The target was a YrhB domain-containing protein.

Target sequence: MKTAVLYAFLIITCQSVKKHPTSKMTQQEARTIALEYMKTLDLDKPGEHFVIIDSKIIEKSYAWVFPITTEMHNKTGDIKYAVPGVGPIIVDRQHRTAHIAPTSVPIETYLKYYEDQLKKP

Starting binder sequence: QSEPIFRFSTYMDLDGRKIVAALFIYDDGTADVRDFPVPLSATYDEAEAIVRALFEERIAKRRQ

This is the structural model for those sequences.
Amino acid sequence: MKTAVLYAFLIITCQSVKKHPTSKMTQQEARTIALEYMKTLDLDKPGEHFVIIDSKIIEKSYAWVFPITTEMHNKTGDIKYAVPGVGPIIVDRQHRTAHIAPTSVPIETYLKYYEDQLKKP
Amino acid sequence: QSEPIFRFSTYMDLDGRKIVAALFIYDDGTADVRDFPVPLSATYDEAEAIVRALFEERIAKRRQ
Repeated sequence: MKTAVLYAFLIITCQSVKKHPTSKMTQQEARTIALEYMKTLDLDKPGEHFVIIDSKIIEKSYAWVFPITTEMHNKTGDIKYAVPGVGPIIVDRQHRTAHIAPTSVPIETYLKYYEDQLKKP
Repeated sequence: QSEPIFRFSTYMDLDGRKIVAALFIYDDGTADVRDFPVPLSATYDEAEAIVRALFEERIAKRRQ
């Protein structure tokens, strides 16, 4: 029998967010987390190496934001190398977790939503 | 003489719907980006088939 257990209780404690005074996670620490997270994404196709767009990195008090695209798109600007629907990686400075933002809303709109969720008791 | 191409990915929107984001690049160098929902159960191959059918329809319409 497969054991498929126990993670559900952690989800129930969503109100456990505690604000640390001004997280000191550096951009380099956050970049490392984002790069490790990118390895878990199913962005596979031979020759489609994803990179962080360094010029567009955003810092917030609660998160680092790493927009990504293919290396060829980043180097050339040629849209045929772009992959639509791949949003930026959000690195939470307090929880040290990463996720990808949806592309359905502007990034600042998503970041406001995300920050508001962090404030919920 | 460039061939038209498409690219796509899927993501989950804030309402929990599975979304295809499709990029259509036409032979004249112009492009469209379209986001649309698909069944939550859609596989990568099923999503690709939907995108391809839409792309072929749009190519045909542009040749009128």

Every structure and binding outcome described here was computed, not measured.

The first candidate, Arg7Ser/Phe8Asn/Asp13Gln, left the binder's predicted hold on the target far looser than that of the starting design, which remained the running best. Arg7, on the binder's first strand, had formed a salt bridge with target Glu48, rested against Tyr81 and Ala82, and hydrogen-bonded to the Ala82 backbone. Binder Phe8 and Asp13 had only grazed the target. The candidate could not be placed reliably, and the loss of arginine was the likeliest cause.

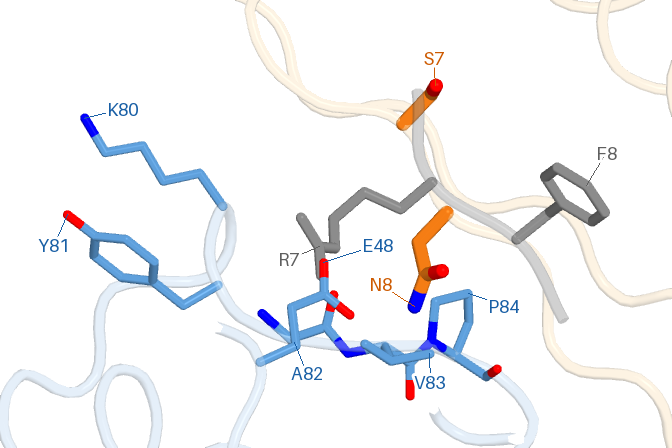
Arg7Ser and Phe8Asn are laid onto the earlier pose near target Glu48 and Lys80 to Pro84, with old side chains gray, new ones orange and target residues blue. Here and below, any dashes link polar atoms that lie close in one sampled model; the discussion ignores those that don't recur across predictions.

Incorporating Arg7His/Tyr11Ser was predicted to reduce affinity sharply, and no dependable complex emerged. Histidine is shorter than arginine and mostly uncharged, making it a poor partner for target Glu48. Farther along the binder's first strand, serine removed a ring that had lain against target Gly85, Pro102 and Ser104. Either loss could have been responsible.

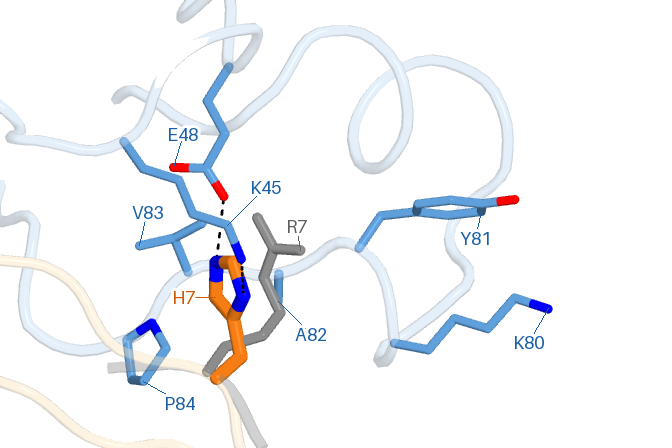
Arg7His is shown with target Lys45, Glu48 and Lys80 to Pro84.

With Ile5Val/Leu23Ile included, the binder was expected to underperform the running best by a wide margin. Binder Ile5 had touched target Lys80, while Leu23, on the second strand, had met target Ile79 and Pro84. Both substitutions preserved hydrophobicity, yet the binding mode became uncertain. Side-chain length or branching may therefore have mattered here.

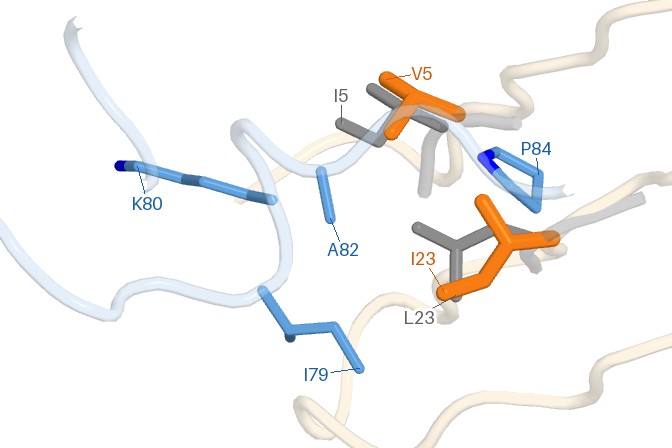
Ile5Val and Leu23Ile appear beside target Ile79, Lys80, Ala82 and Pro84.

In the case of Phe8Tyr/Tyr11Leu/Ala21Pro, modelled binding suffered severely. The binder gave up the Tyr11 ring and the small Ala21 that had sat against target Pro84, while enlarging the marginal Phe8, and it found no convincing position. Proline lacks the amide hydrogen used in strand pairing and may have distorted the second strand, although its effect was not isolated.

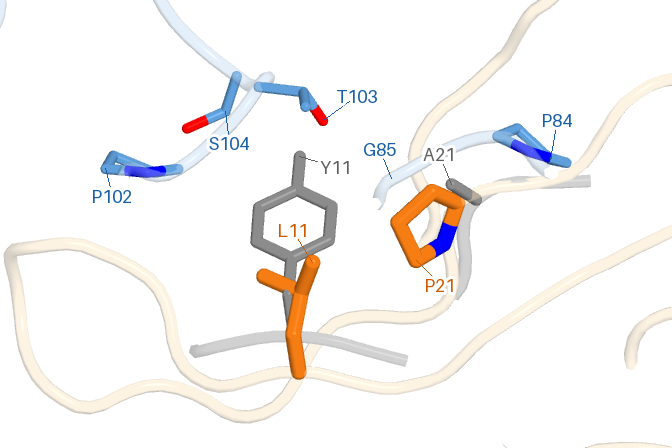
Tyr11Leu and Ala21Pro are drawn with target Pro84, Gly85 and Pro102 to Ser104.

As for Ile5Arg/Leu14Met/Leu23Met, the binder ended up binding worse in the prediction. Its Arg5 only brushed target Lys80, a residue of like charge, and its Ile25 lost contact with target Ile79. In the binder loop, Met14 lay against target Tyr110 and Tyr113, where leucine had met Pro102 and Tyr110. Binder Met23 kept the same partners as leucine. Thinner packing around target Ile79 and Lys80 offered a plausible explanation.

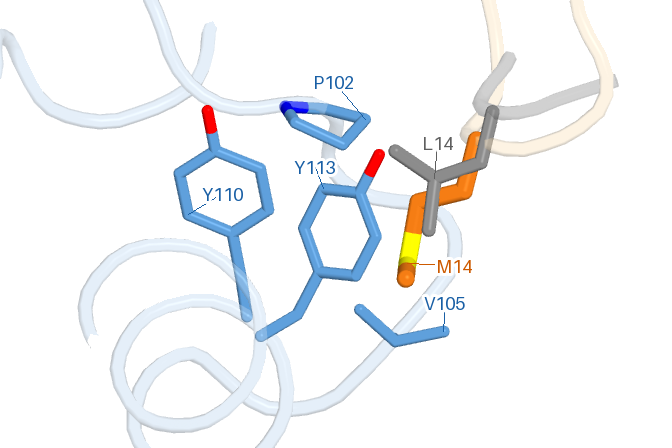
Leu14Met is shown among target Pro102, Val105, Tyr110 and Tyr113.

For computed binding to the target, Arg7Phe/Ala21Glu was very harmful, leaving no trustworthy arrangement of the chains. Phenylalanine could supply neither the salt bridge nor the side-chain hydrogen bond of binder Arg7. Glutamate put a larger, charged group where a methyl had met the nonpolar ring of target Pro84. Both probably contributed.

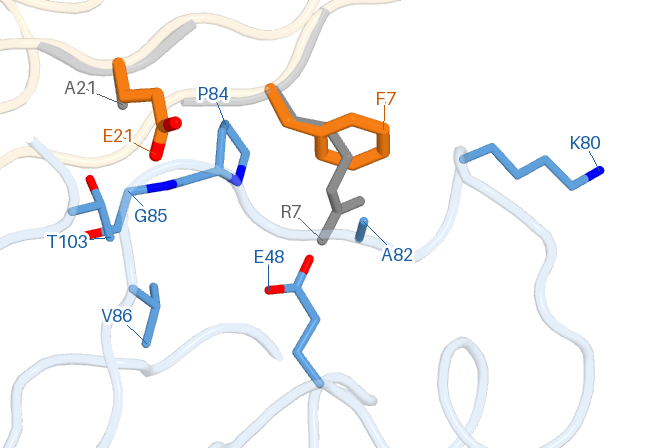
Arg7Phe and Ala21Glu are superimposed on the earlier pose near target Glu48, Ala82 and Pro84.

Ser9Gly/Leu54Ala left the predicted hold on the target tighter, and this candidate became the running best. On the binder's first strand, Ser9 had hydrogen-bonded to the backbone of target Pro84; Gly9 made the link through its own backbone. Removing the side chain may have let the main chains approach more closely. Binder position 54, in the helix, had no persistent target contact before or after, but an indirect contribution could not be excluded.

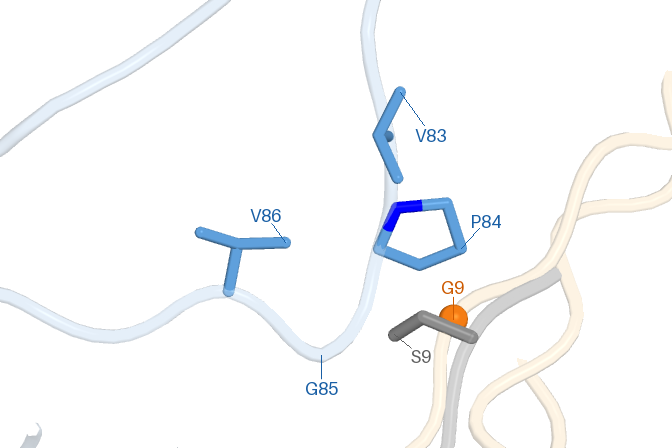
Ser9Gly is seen alongside target Val83, Pro84, Gly85 and Val86.

Incorporating Leu23Met/Tyr44Phe greatly reduced the expected affinity. Binder Met23 reached target Ile79, Ala82 and Pro84, whereas leucine in the running best met only Pro84. In the binder helix, Phe44 lay against target Asp44 and Lys45 but lacked the hydrogen bond that tyrosine had made to Lys45. That loss, or the cost of ordering a flexible methionine, may have outweighed the broader packing.

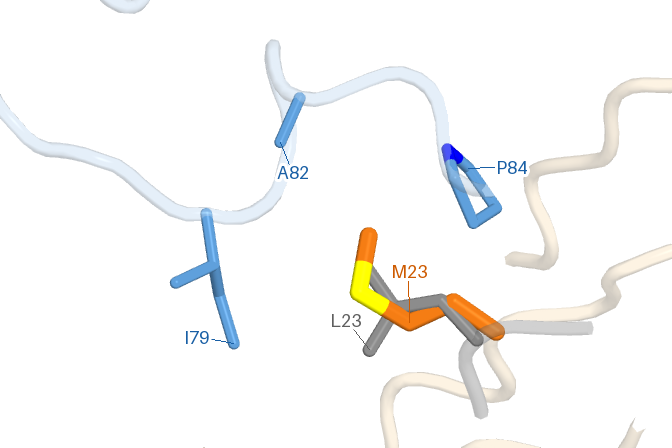
Leu23Met is shown facing target Ile79, Ala82 and Pro84.

When Leu14Met/Asp35Phe was included, the binder was predicted to fall far short of the running best. Its Leu14 had nestled among target Pro102, Tyr110 and Tyr113, while Asp35, on its third strand, had no lasting partner on the target. The candidate yielded no reliable complex, and the contacts did not explain why.

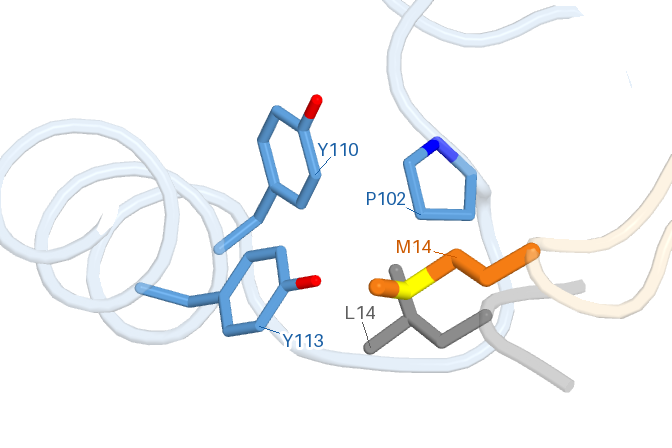
Leu14Met appears with target Pro102, Tyr110 and Tyr113.

On the matter of Tyr11Glu/Val33Trp/Asp35Phe, modelled binding improved, and all three substitutions passed into the running best. Where binder Tyr11 had leaned on target Gly85, Pro102 and Ser104, Glu11 fitted against Pro102 and Thr103 and hydrogen-bonded to both the backbone and the side chains of Thr103 and Ser104. A carboxylate is well suited to a loop that offers amide and hydroxyl donors together.

The binder's third strand also joined the interface: Trp33 covered target Ile79, Ala82 and Pro84, Phe35 met target Thr103 and Ser104, and the unchanged Ala31 reached target Ile79. Binder Arg7 shifted its packing from target Ala82 to Pro84, while binder Ile5 lost its contact with target Lys80 and binder Gly9 its backbone hydrogen bond. The new polar network and aromatic packing presumably outweighed these losses, though no single substitution could be credited.

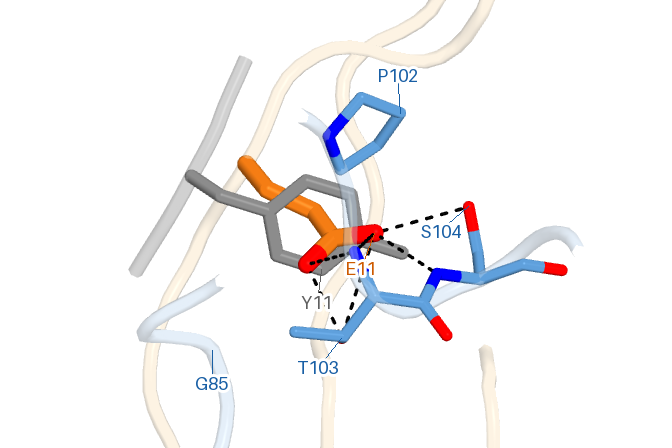
Tyr11Glu is drawn beside target Gly85, Pro102, Thr103 and Ser104.

As for Glu11Gln/Phe35Ile, the binder ended up with far weaker predicted binding and no well-defined position. Both replaced residues had engaged target Thr103 and Ser104. Glutamine preserved the length of glutamate but removed its charge and exchanged an acceptor oxygen for a donor group, while isoleucine lacked a flat ring. This target loop apparently favored the carboxylate, the aromatic face or both.

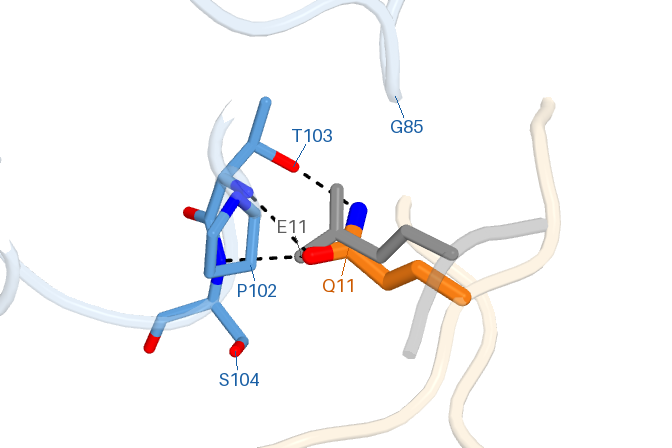
Glu11Gln is shown with target Gly85 and Pro102 to Ser104.

For predicted binding, Arg7Leu/Met12Leu was highly detrimental. In the running best, binder Arg7 hydrogen-bonded to the backbone of target Lys80 and Ala82 and lay against Pro84, whereas binder Met12 merely skimmed target Pro102. A leucine side chain cannot donate hydrogen bonds, so position 7 was the more likely reason that no credible complex formed.

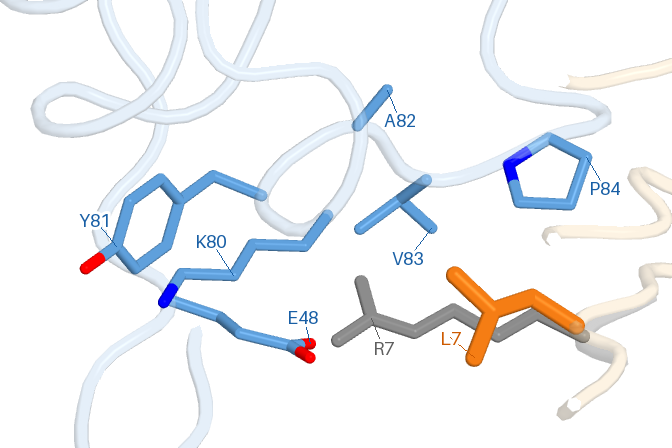
Arg7Leu is overlaid on the earlier pose beside target Glu48 and Lys80 to Pro84.

Arg7Met/Asp13Pro left the modelled grip much looser than that of the running best, with the binder's placement unresolved. Methionine offered a long, flexible chain but none of the donors with which arginine had held the target backbone. Proline, replacing an aspartate that scarcely reached target Ser104, may also have strained the end of the binder's first strand.

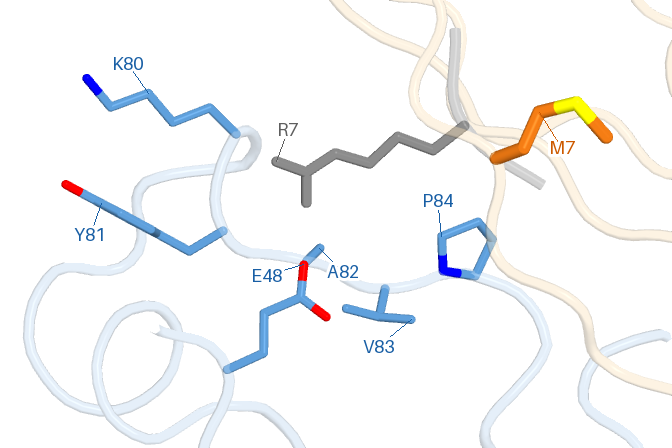
Arg7Met is set onto the earlier pose near target Glu48, Lys80, Ala82 and Pro84.

Incorporating Arg7Glu/Ala21Asn/Ala22Ile cut the computed affinity steeply, and no clear binding mode remained. The charge reversal at binder position 7 would have directed a carboxylate toward target Glu48 and nearby backbone carbonyls. On the binder's second strand, Ala21 had rested on target Pro84 and Ala22 had grazed it, so bulkier replacements may have added crowding.

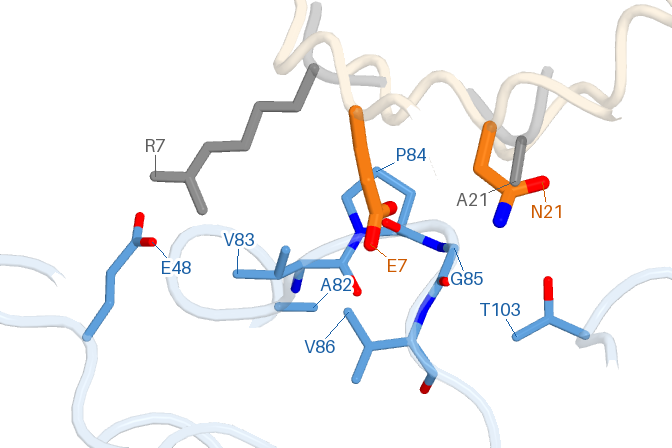
Arg7Glu and Ala21Asn are placed on the earlier pose with target Glu48, Ala82 to Val86 and Thr103.

With Gly9Asn/Leu14Met included, the binder was expected to outbind the running best, and it took over that role. Binder Gly9 had by then retained only a glancing contact with target Pro84, and Asn9 restored a hydrogen bond to that residue's backbone. Binder Met14 kept the contacts of leucine with target Tyr110 and Tyr113 and added Val105. Either gain could have helped, but Leu14Met had also appeared in two poorer candidates, so its own value remained uncertain.

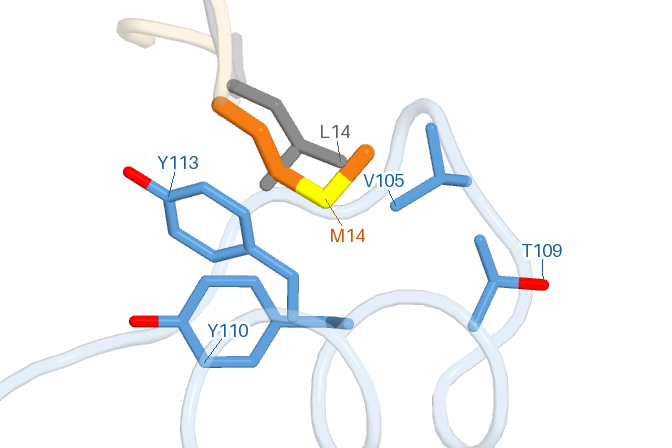
Leu14Met is seen among target Val105, Thr109, Tyr110 and Tyr113.

In the case of Thr10Pro/Arg34Val/Ala49Glu, predicted binding suffered heavily, and the complex could not be modelled with confidence. None of the replaced residues, on the binder's first strand, third strand and helix respectively, had been in steady contact with the target. The effect was probably indirect, perhaps through proline disturbing the strand between binder Asn9 and Glu11.

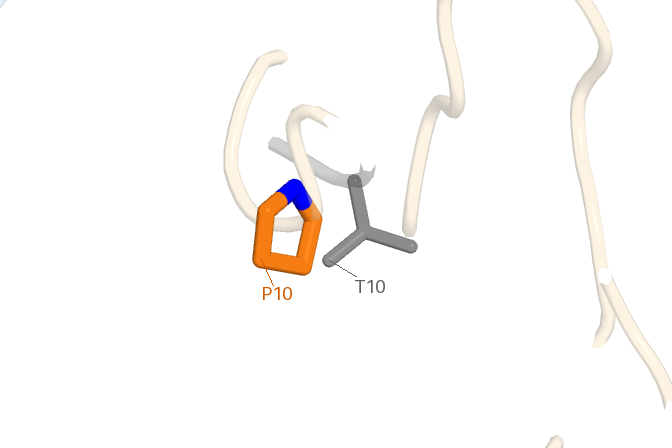
Thr10Pro is laid onto the earlier pose, with no target residue near enough to be drawn.

As for Ile19Thr/Phe35Glu, the binder ended up binding much worse in the model. Its Phe35 had covered target Thr103 and Ser104, but Glu35 met only Ser104, and binder position 19 lost its faint contact with that serine. Binder Glu11, although unchanged, lost its packing against target Pro102 and its hydrogen bond to the Ser104 side chain. A second carboxylate at this loop may have repelled Glu11, or the lost hydrophobic side chains may have helped to position it.

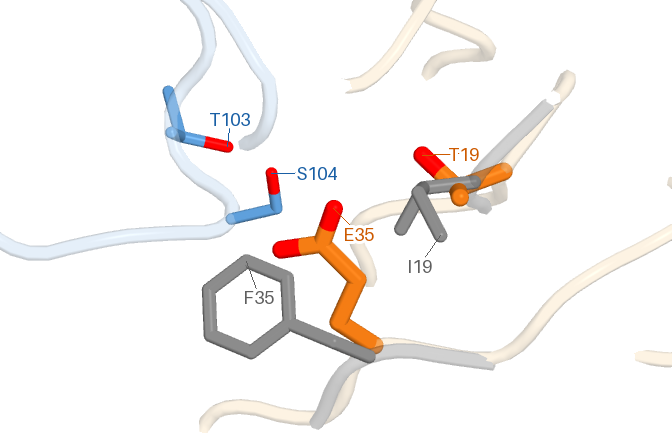
Phe35Glu and Ile19Thr are shown near target Thr103 and Ser104.

The best design overall was the candidate that introduced Gly9Asn/Leu14Met. It differed from the start by Ser9Asn/Tyr11Glu/Leu14Met/Val33Trp/Asp35Phe/Leu54Ala and was predicted to bind far better, through a confidently modelled interface.

Final binder sequence: QSEPIFRFNTEMDMDGRKIVAALFIYDDGTADWRFFPVPLSATYDEAEAIVRAAFEERIAKRRQ

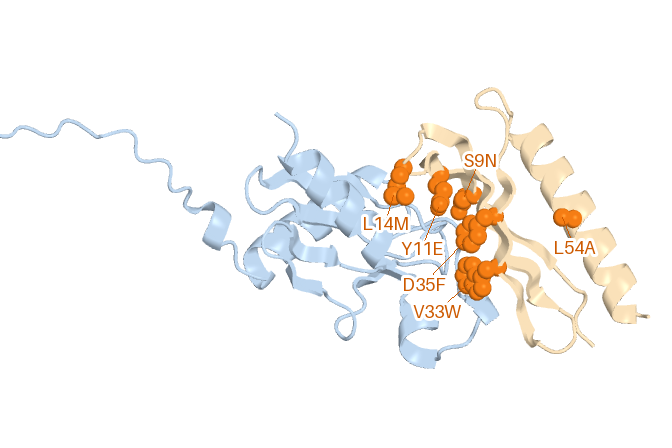
The whole final complex is shown with the target pale blue, the binder pale orange and the side chains that differ from the start as orange spheres.

Taken together, the predictions favored a binder sheet that combined hydrogen bonds to the target's loop backbones with hydrophobic packing around them. The polar contacts came from arginine at binder position 7, bonded to target Lys80 and Ala82; asparagine at 9, bonded to target Pro84; and glutamate at 11, bonded to target Thr103 and Ser104. The target patch formed by Ile79, Ala82 and Pro84 was best covered by a large aromatic at binder position 33, aliphatic Leu23 and Ile25, and small Ala21 and Ala31. Phenylalanine at binder position 35 shared the loop held by Glu11, and a hydrophobic side chain at 14, methionine in the best design, met target Val105, Tyr110 and Tyr113.

The predictions disfavored every candidate that replaced binder Arg7, enlarged Ala21, exchanged Leu23 or put proline in a strand, as well as those that broke up the combination of Glu11 and Phe35 or removed the hydroxyl of Tyr44. Because substitutions always came in groups, these preferences were firmest where they recurred, above all in keeping arginine at position 7 and keeping proline out of the strands.